Side-chain substitutions in a nanobody designed against Galdieria enhancer of rudimentary homolog

The surface that the nanobody covers on its target, the enhancer of rudimentary homolog from Galdieria, is built from helices and neighboring loops and mixes hydrophobic, polar and charged side chains. All structures and effects on binding described here come from computation, not experiment.

Target sequence: MGFSPVLVLVQWNRNKSSKTFYEYPSLEEALQGLCSWYENQLRQVQPHLVRIRYEANDLLHFLQQLTQLECLLYDSREGKYIPYGKEWIKQRMLGFLTRKANMK

Starting nanobody sequence: QVQLQESGGGLVEAGGSLRLSCLGSGLYSELFYVGWFRQAPGKEREFVASILPHSGTTNYADSVKGRFTISRDNAKNTVYLQMSSLKPEDTAVYYCAGYAFFEDMVWGQGTQVTVSS

Co-folded model of the target and the binder:
Amino acid sequence: MGFSPVLVLVQWNRNKSSKTFYEYPSLEEALQGLCSWYENQLRQVQPHLVRIRYEANDLLHFLQQLTQLECLLYDSREGKYIPYGKEWIKQRMLGFLTRKANMK
Amino acid sequence: QVQLQESGGGLVEAGGSLRLSCLGSGLYSELFYVGWFRQAPGKEREFVASILPHSGTTNYADSVKGRFTISRDNAKNTVYLQMSSLKPEDTAVYYCAGYAFFEDMVWGQGTQVTVSS
């Protein structure tokens, strides 16, 4: 567990009231949180299916579509949060999904 | 906001084929789910087929598996439903629907498919 949380700033759609943020104990948990958001949305649109199926690039496409998505990591050497944008997050997500052995 | 428009419906003999199209500016870039649904007179709207526009991952209702194929052309913002081996039971208004992140489903106006025996 790190001493500072990872923050995810998101604006879900063009309505500014959809802007919010989430705290996670680690980058890995933040990435898992993004996966869970996507999976929940996908389940909502496919209530007729017992199991959802998607590929990594479907998730990455979903993240690209968000109006705003930033991941903020605390840098103790600089004493501040450093923001990372969609491209950085997508690269880390691809690595994360590759490490999950059960992702197909 | 994405707007969807279906085309390609019509009258066809049993055993015949039709291809439906669903066109929407922003379909590929804004939607993460596109589906075809149908509603016969006196019945509730039912799922037919779906596609995830980016990967092309598809799902089908059991009643149409092997007969219908959903596909997409992302450059043209179009999703297709190729219907083959049509039966009178396939007679319905067919709707294209899409889902954008955290918004309501977007529905087309529908296109009539009538299969004569």
């Amino acid at each position: 567990m790190g001493f500072s949380p990872v923050l995810v700033l998101v604006q879900w759609n063009r309505n500014k009231s959809s802007k919010t943020f989430y705290e996670y104990p680690s980058l890995e948990e933040a990435l898992q949180g993004l996966c869970s958001w996507y999976e929940n949305q996908l389940r909502q649109v496919q209530p007729h299916l017992v199991r959802i199926r998607y590929e990594a690039n479907d998730l990455l496409h979903f993240l690209q579509q968000l109006t705003q998505l930033e991941c903020l990591l605390y840098d103790s050497r600089e004493g501040k949060y450093i923001p990372y944008g969609k491209e950085w997050i997508k690269q880390r997500m691809l690595g994360f999904l590759t490490r999950k052995a059960n992702m197909k | 906001q994405v707007q969807l428009q279906e085309s390609g419906g019509g009258l066809v003999e049993a055993g015949g084929s039709l291809r439906l199209s669903c066109l929407g500016s922003g379909l590929y870039s804004e939607l993460f789910y596109v589906g075809w649904f149908r509603q016969a007179p006196g019945k509730e709207r039912e799922f037919v087929a779906s596609i995830l526009p980016h990967s092309g991952t598809t799902n089908y209702a059991d009643s149409v598996k092997g007969r219908f194929t959903i596909s997409r052309d992302n450059a043209k913002n179009t999703v297709y439903l190729q219907m083959s081996s049509l039966k009178p039971e396939d007679t319905a208004v067919y709707y294209c629907a899409g889902y954008a992140f955290f918004e309501d489903m977007v529905w087309g106006q529908g296109t009539q498919v009538t299969v004569s025996s």

Residues are numbered sequentially along each chain, not by an antibody convention. Each candidate makes one substitution in the working design, the best nanobody so far, and is compared with it.

The first candidate, S50T, alters a CDR2 serine that only grazes target Q46. The predicted binding outlook is negative. The variant cannot be placed on the target with confidence, perhaps because there is little room for threonine's extra methyl group.

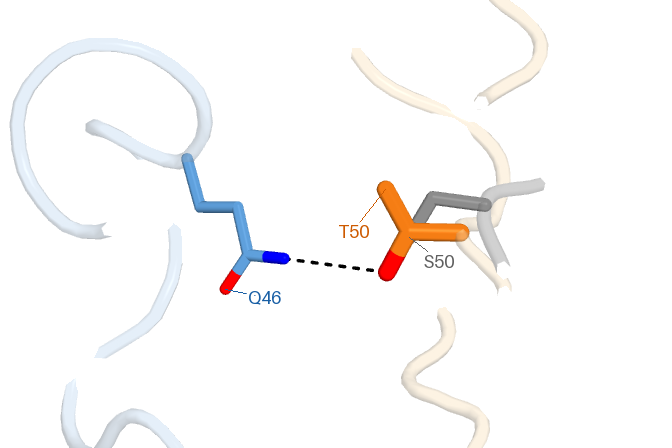
S50T near target Q46, with the old side chain gray, the new one orange and the target blue. Here and below, any dashes link polar atoms that lie close in one sampled model; the description keeps to bonds found in a majority of the models.

Y28F removes the hydroxyl from a CDR1 tyrosine that has no consistent contact with the target. The modelled interface is less stable. No reliable binding mode emerges, and the contacts do not explain why.

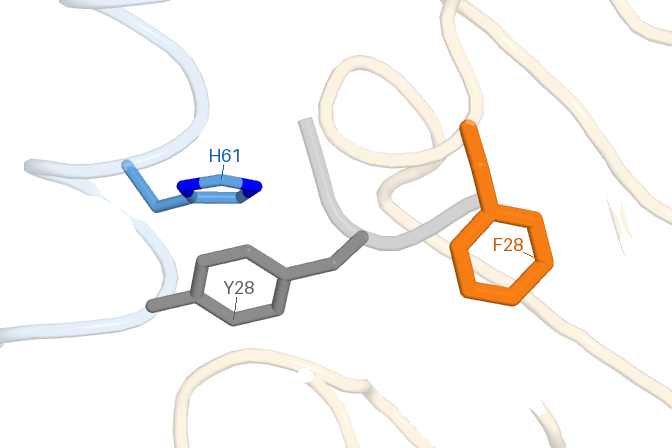
Y28F laid onto the earlier design's pose, with target H61.

Y33L replaces a CDR1 ring lying against target V45 and Q46. Predicted recognition of the target is about equal to that of the working design, which is retained. Leucine keeps both contacts, suggesting that an aliphatic side chain suffices. Elsewhere, binder F47 shifts from target H48 to Q46, binder S50 settles against Q46, and binder F101 loses target Q65.

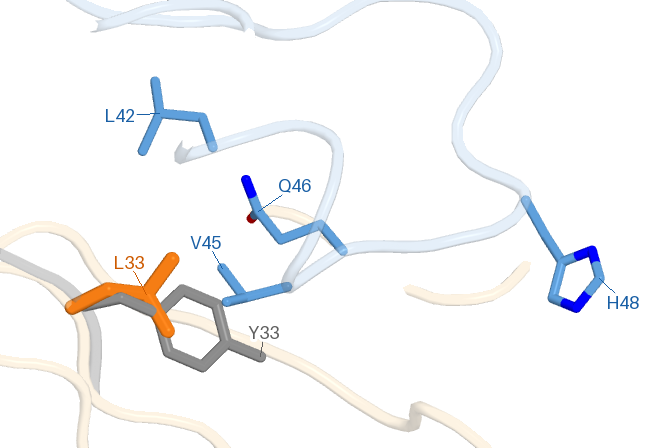
Y33L with target L42, V45, Q46 and H48.

Y28N puts a small amide in place of the CDR1 tyrosine, which lacks a regular target partner. Per the model, binding moves downward, and the variant's placement is uncertain. Since neither a bare ring nor a small polar group stands in for tyrosine, the whole side chain may help shape the loop.

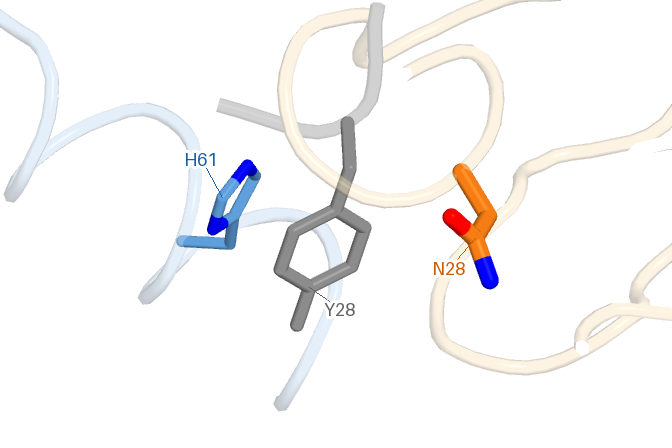
Y28N with target H61.

S55R changes a CDR2 serine that rests against target E55 and hydrogen-bonds to D58 through both backbone and side chain. The expected effect on affinity is strongly detrimental, with no dependable complex. Although arginine complements these acidic residues in charge, it is probably too bulky to preserve serine's close hydrogen bonds.

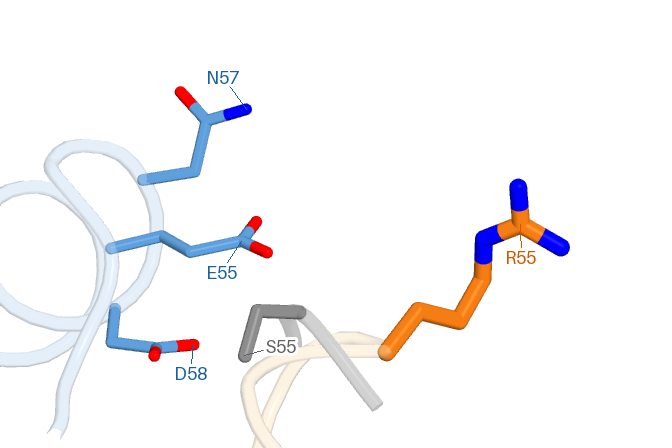
S55R with target E55, N57 and D58.

N59M replaces a CDR2 asparagine that hydrogen-bonds to target Q46 and touches L49. The computed outlook for binding is unfavorable, and the variant's position on the target is unresolved. Methionine could suit L49, but it lacks an amide to pair with Q46, which may be the cost.

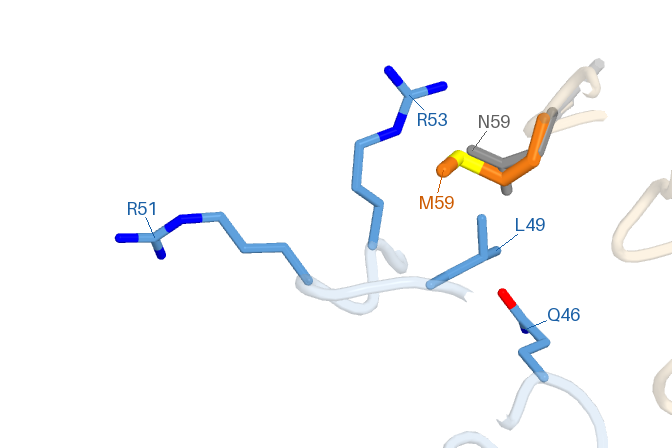
N59M with target Q46, L49, R51 and R53.

F102H alters a CDR3 ring that lies against target W12. The modelled interface is about as stable as before, and the substitution is not kept. Histidine instead touches and hydrogen-bonds to target R14, apparently trading an aromatic contact for a polar one of similar value.

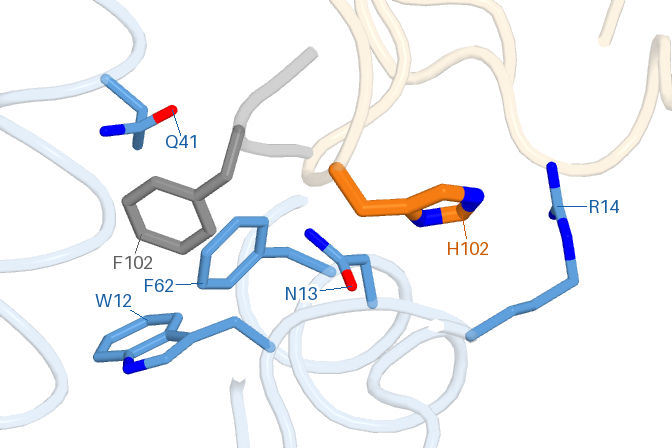
F102H with target W12, N13, R14, Q41 and F62.

N59L returns to the asparagine that meets target Q46 and L49. Predicted recognition is far poorer than in the working design, and no trustworthy arrangement is found. Like methionine, leucine gives up the amide, and its branched shape may be harder still to accommodate.

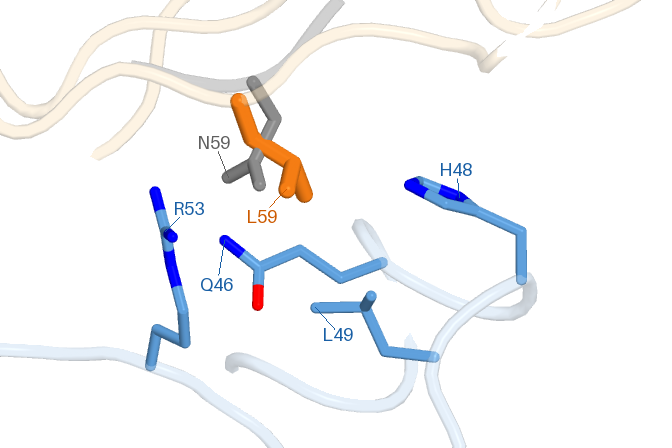
N59L with target Q46, H48, L49 and R53.

E30Q neutralizes a CDR1 glutamate that only brushes target Q65. In the model, binding moves neither up nor down, so the glutamate stays. Glutamine makes the same faint contact, suggesting that the negative charge contributes little.

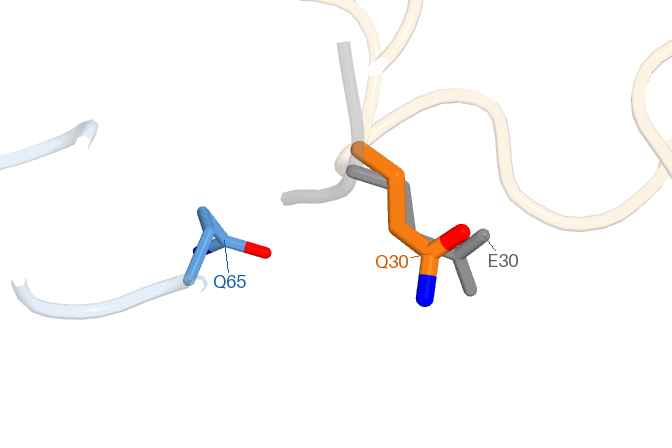
E30Q with target Q65.

L31M changes a CDR1 leucine with no lasting target contact. No appreciable effect on affinity is expected, and leucine is retained. Methionine just reaches target H61, probably too lightly to matter.

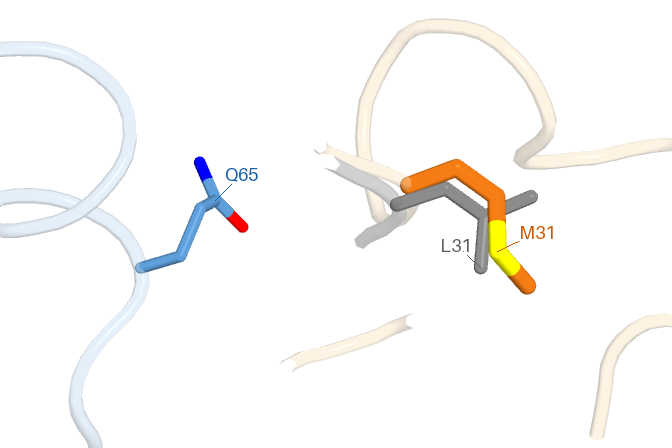
L31M with target Q65.

N59Q lengthens by one carbon the CDR2 amide that engages target Q46 and L49. The predicted binding outlook is neutral, leaving the working design unchanged. Glutamine keeps the Q46 hydrogen bond and the L49 contact and also touches target R53. Set beside methionine and leucine, it suggests that polarity matters more here than exact length.

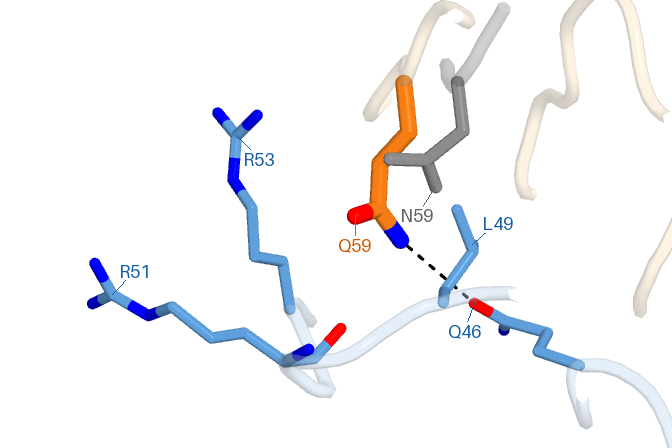
N59Q with target Q46, L49, R51 and R53.

L52E introduces a charge where a CDR2 leucine nestles against target Y54 and D58. The computed interface is much less stable, and the variant has no well-defined placement. A carboxylate here would probably sacrifice hydrophobic contact with Y54 while repelling D58.

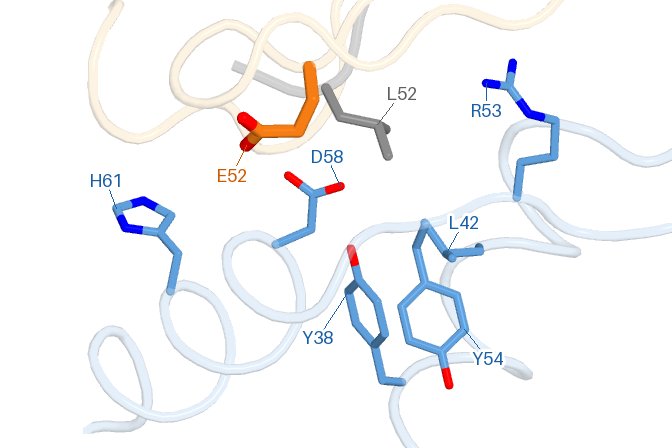
L52E with target Y38, L42, R53, Y54, D58 and H61.

T57V swaps hydroxyl for methyl on a CDR2 threonine that leans against target R53. Predicted recognition improves, and this candidate becomes the working design. Valine keeps R53 and adds target E55. Similar in shape to threonine but nonpolar, it plausibly fits better against the hydrocarbon portions of these long, charged side chains.

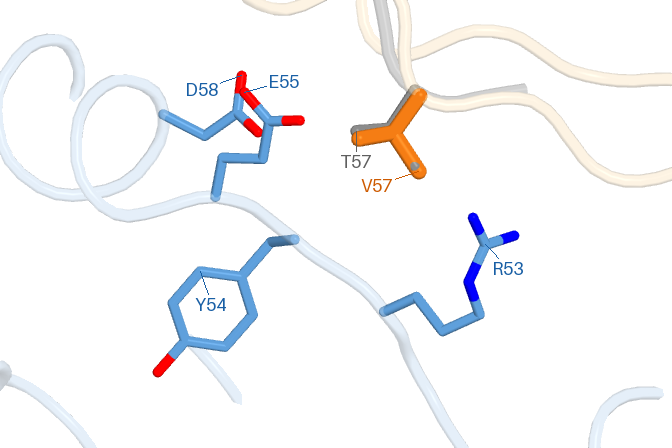
T57V with target R53, Y54, E55 and D58.

E30R reverses the charge of the CDR1 glutamate, which in the T57V design forms a salt bridge with target R14. Per the model, binding moves upward, and the substitution is carried forward with T57V. Arginine lacks the salt bridge and only skims target Q65, so the contacts do not account for the gain.

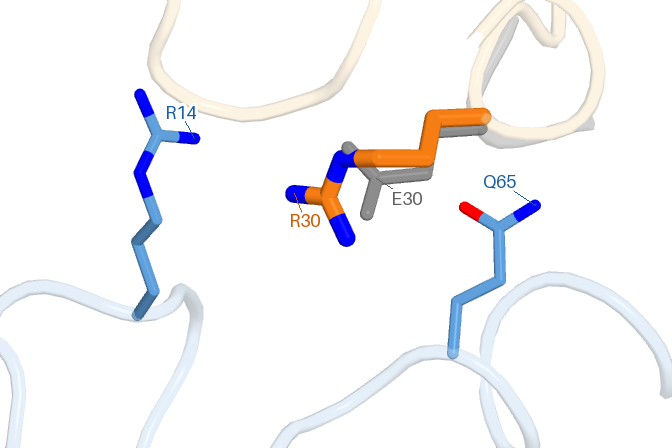
E30R with target R14 and Q65.

Y99R replaces a CDR3 tyrosine that hydrogen-bonds to target Q41 and rests on V45. The expected effect on affinity is strongly beneficial, and the substitution joins the working design. Arginine keeps V45 and now lies along and hydrogen-bonds to target Q44, while binder Y33 loses target Q46. The long, flexible side chain seems well suited to this helix, covering the valine while its polar tip reaches a glutamine.

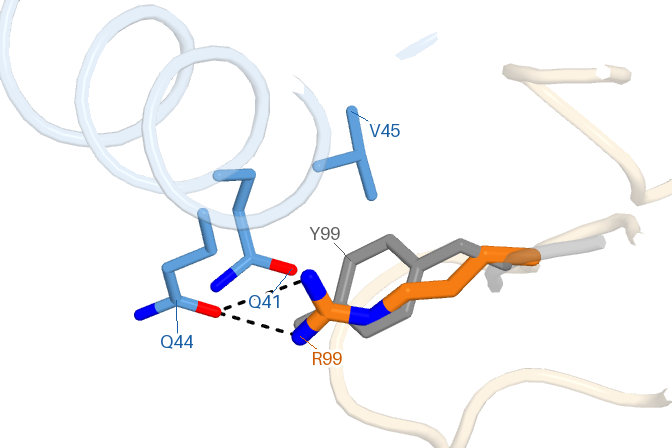
Y99R with target Q41, Q44 and V45.

V57Y enlarges the CDR2 valine, which by now touches target R53, Y54 and E55. The modelled binding outlook is negative, so valine stays. Tyrosine keeps R53 and E55 but loses Y54, and two backbone hydrogen bonds disappear, from binder S29 to target H61 and from binder T58 to target R53. The ring may be too large to let the loops sit close.

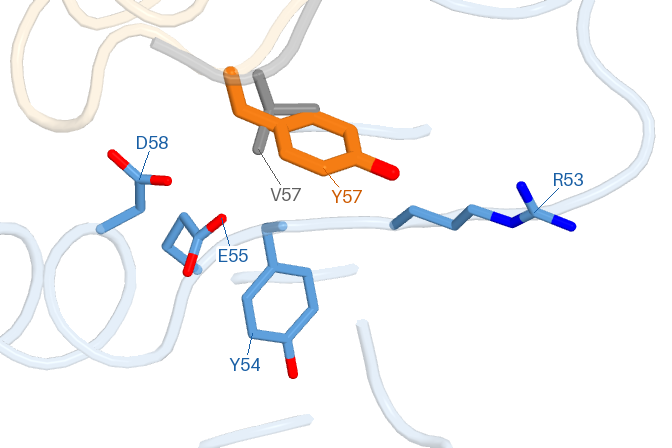
V57Y with target R53, Y54, E55 and D58.

The best design overall combines T57V, E30R and Y99R. It is predicted to bind far better than the starting nanobody, with a confidently modelled interface.

Final nanobody sequence: QVQLQESGGGLVEAGGSLRLSCLGSGLYSRLFYVGWFRQAPGKEREFVASILPHSGVTNYADSVKGRFTISRDNAKNTVYLQMSSLKPEDTAVYYCAGRAFFEDMVWGQGTQVTVSS

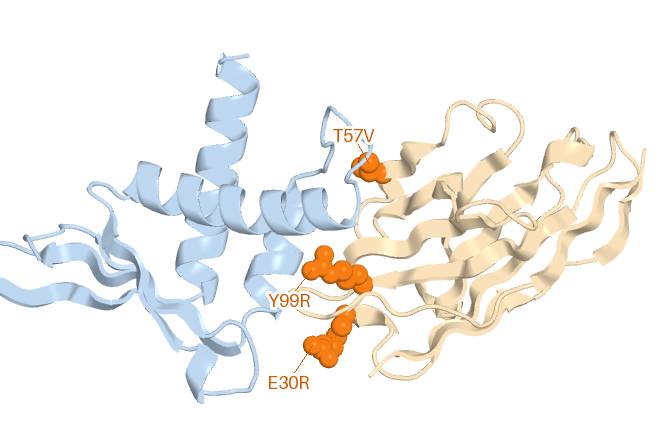
The final complex, with the target pale blue, the binder pale orange and the side chains that differ from the start as orange spheres.

The predictions favor a binder that meets the target's R53 to D58 stretch with compact CDR2 side chains. These are a hydrophobic L52 against target L42, Y54 and D58, a small S55 hydrogen-bonding to D58, and a nonpolar V57 across R53, Y54 and E55, with the binder's T58 backbone bonded to R53. Binder position 59, beside target L49, does best with an amide, although its hydrogen bond to Q46 is absent from the final model.

On the target helix bearing Q41, Q44 and V45, the predictions favor arginine at binder position 99, with tyrosine or leucine at 33 also covering V45. Binder F32 and F101, neither of which is varied, add aromatic contacts, the first with target Q41, L42 and V45 and the second with Y38, Q41, H61, F62 and Q65. Binder F102 meets target W12, Q41 and F62, though histidine does about as well in the starting design. Arginine at binder position 30 and tyrosine at 28 are preferred for reasons the contacts leave open. The changes to avoid, by these predictions, are a negative charge at binder position 52, a bulky side chain at 55 or 57, a hydrophobic one at 59, and even the small step from serine to threonine at 50.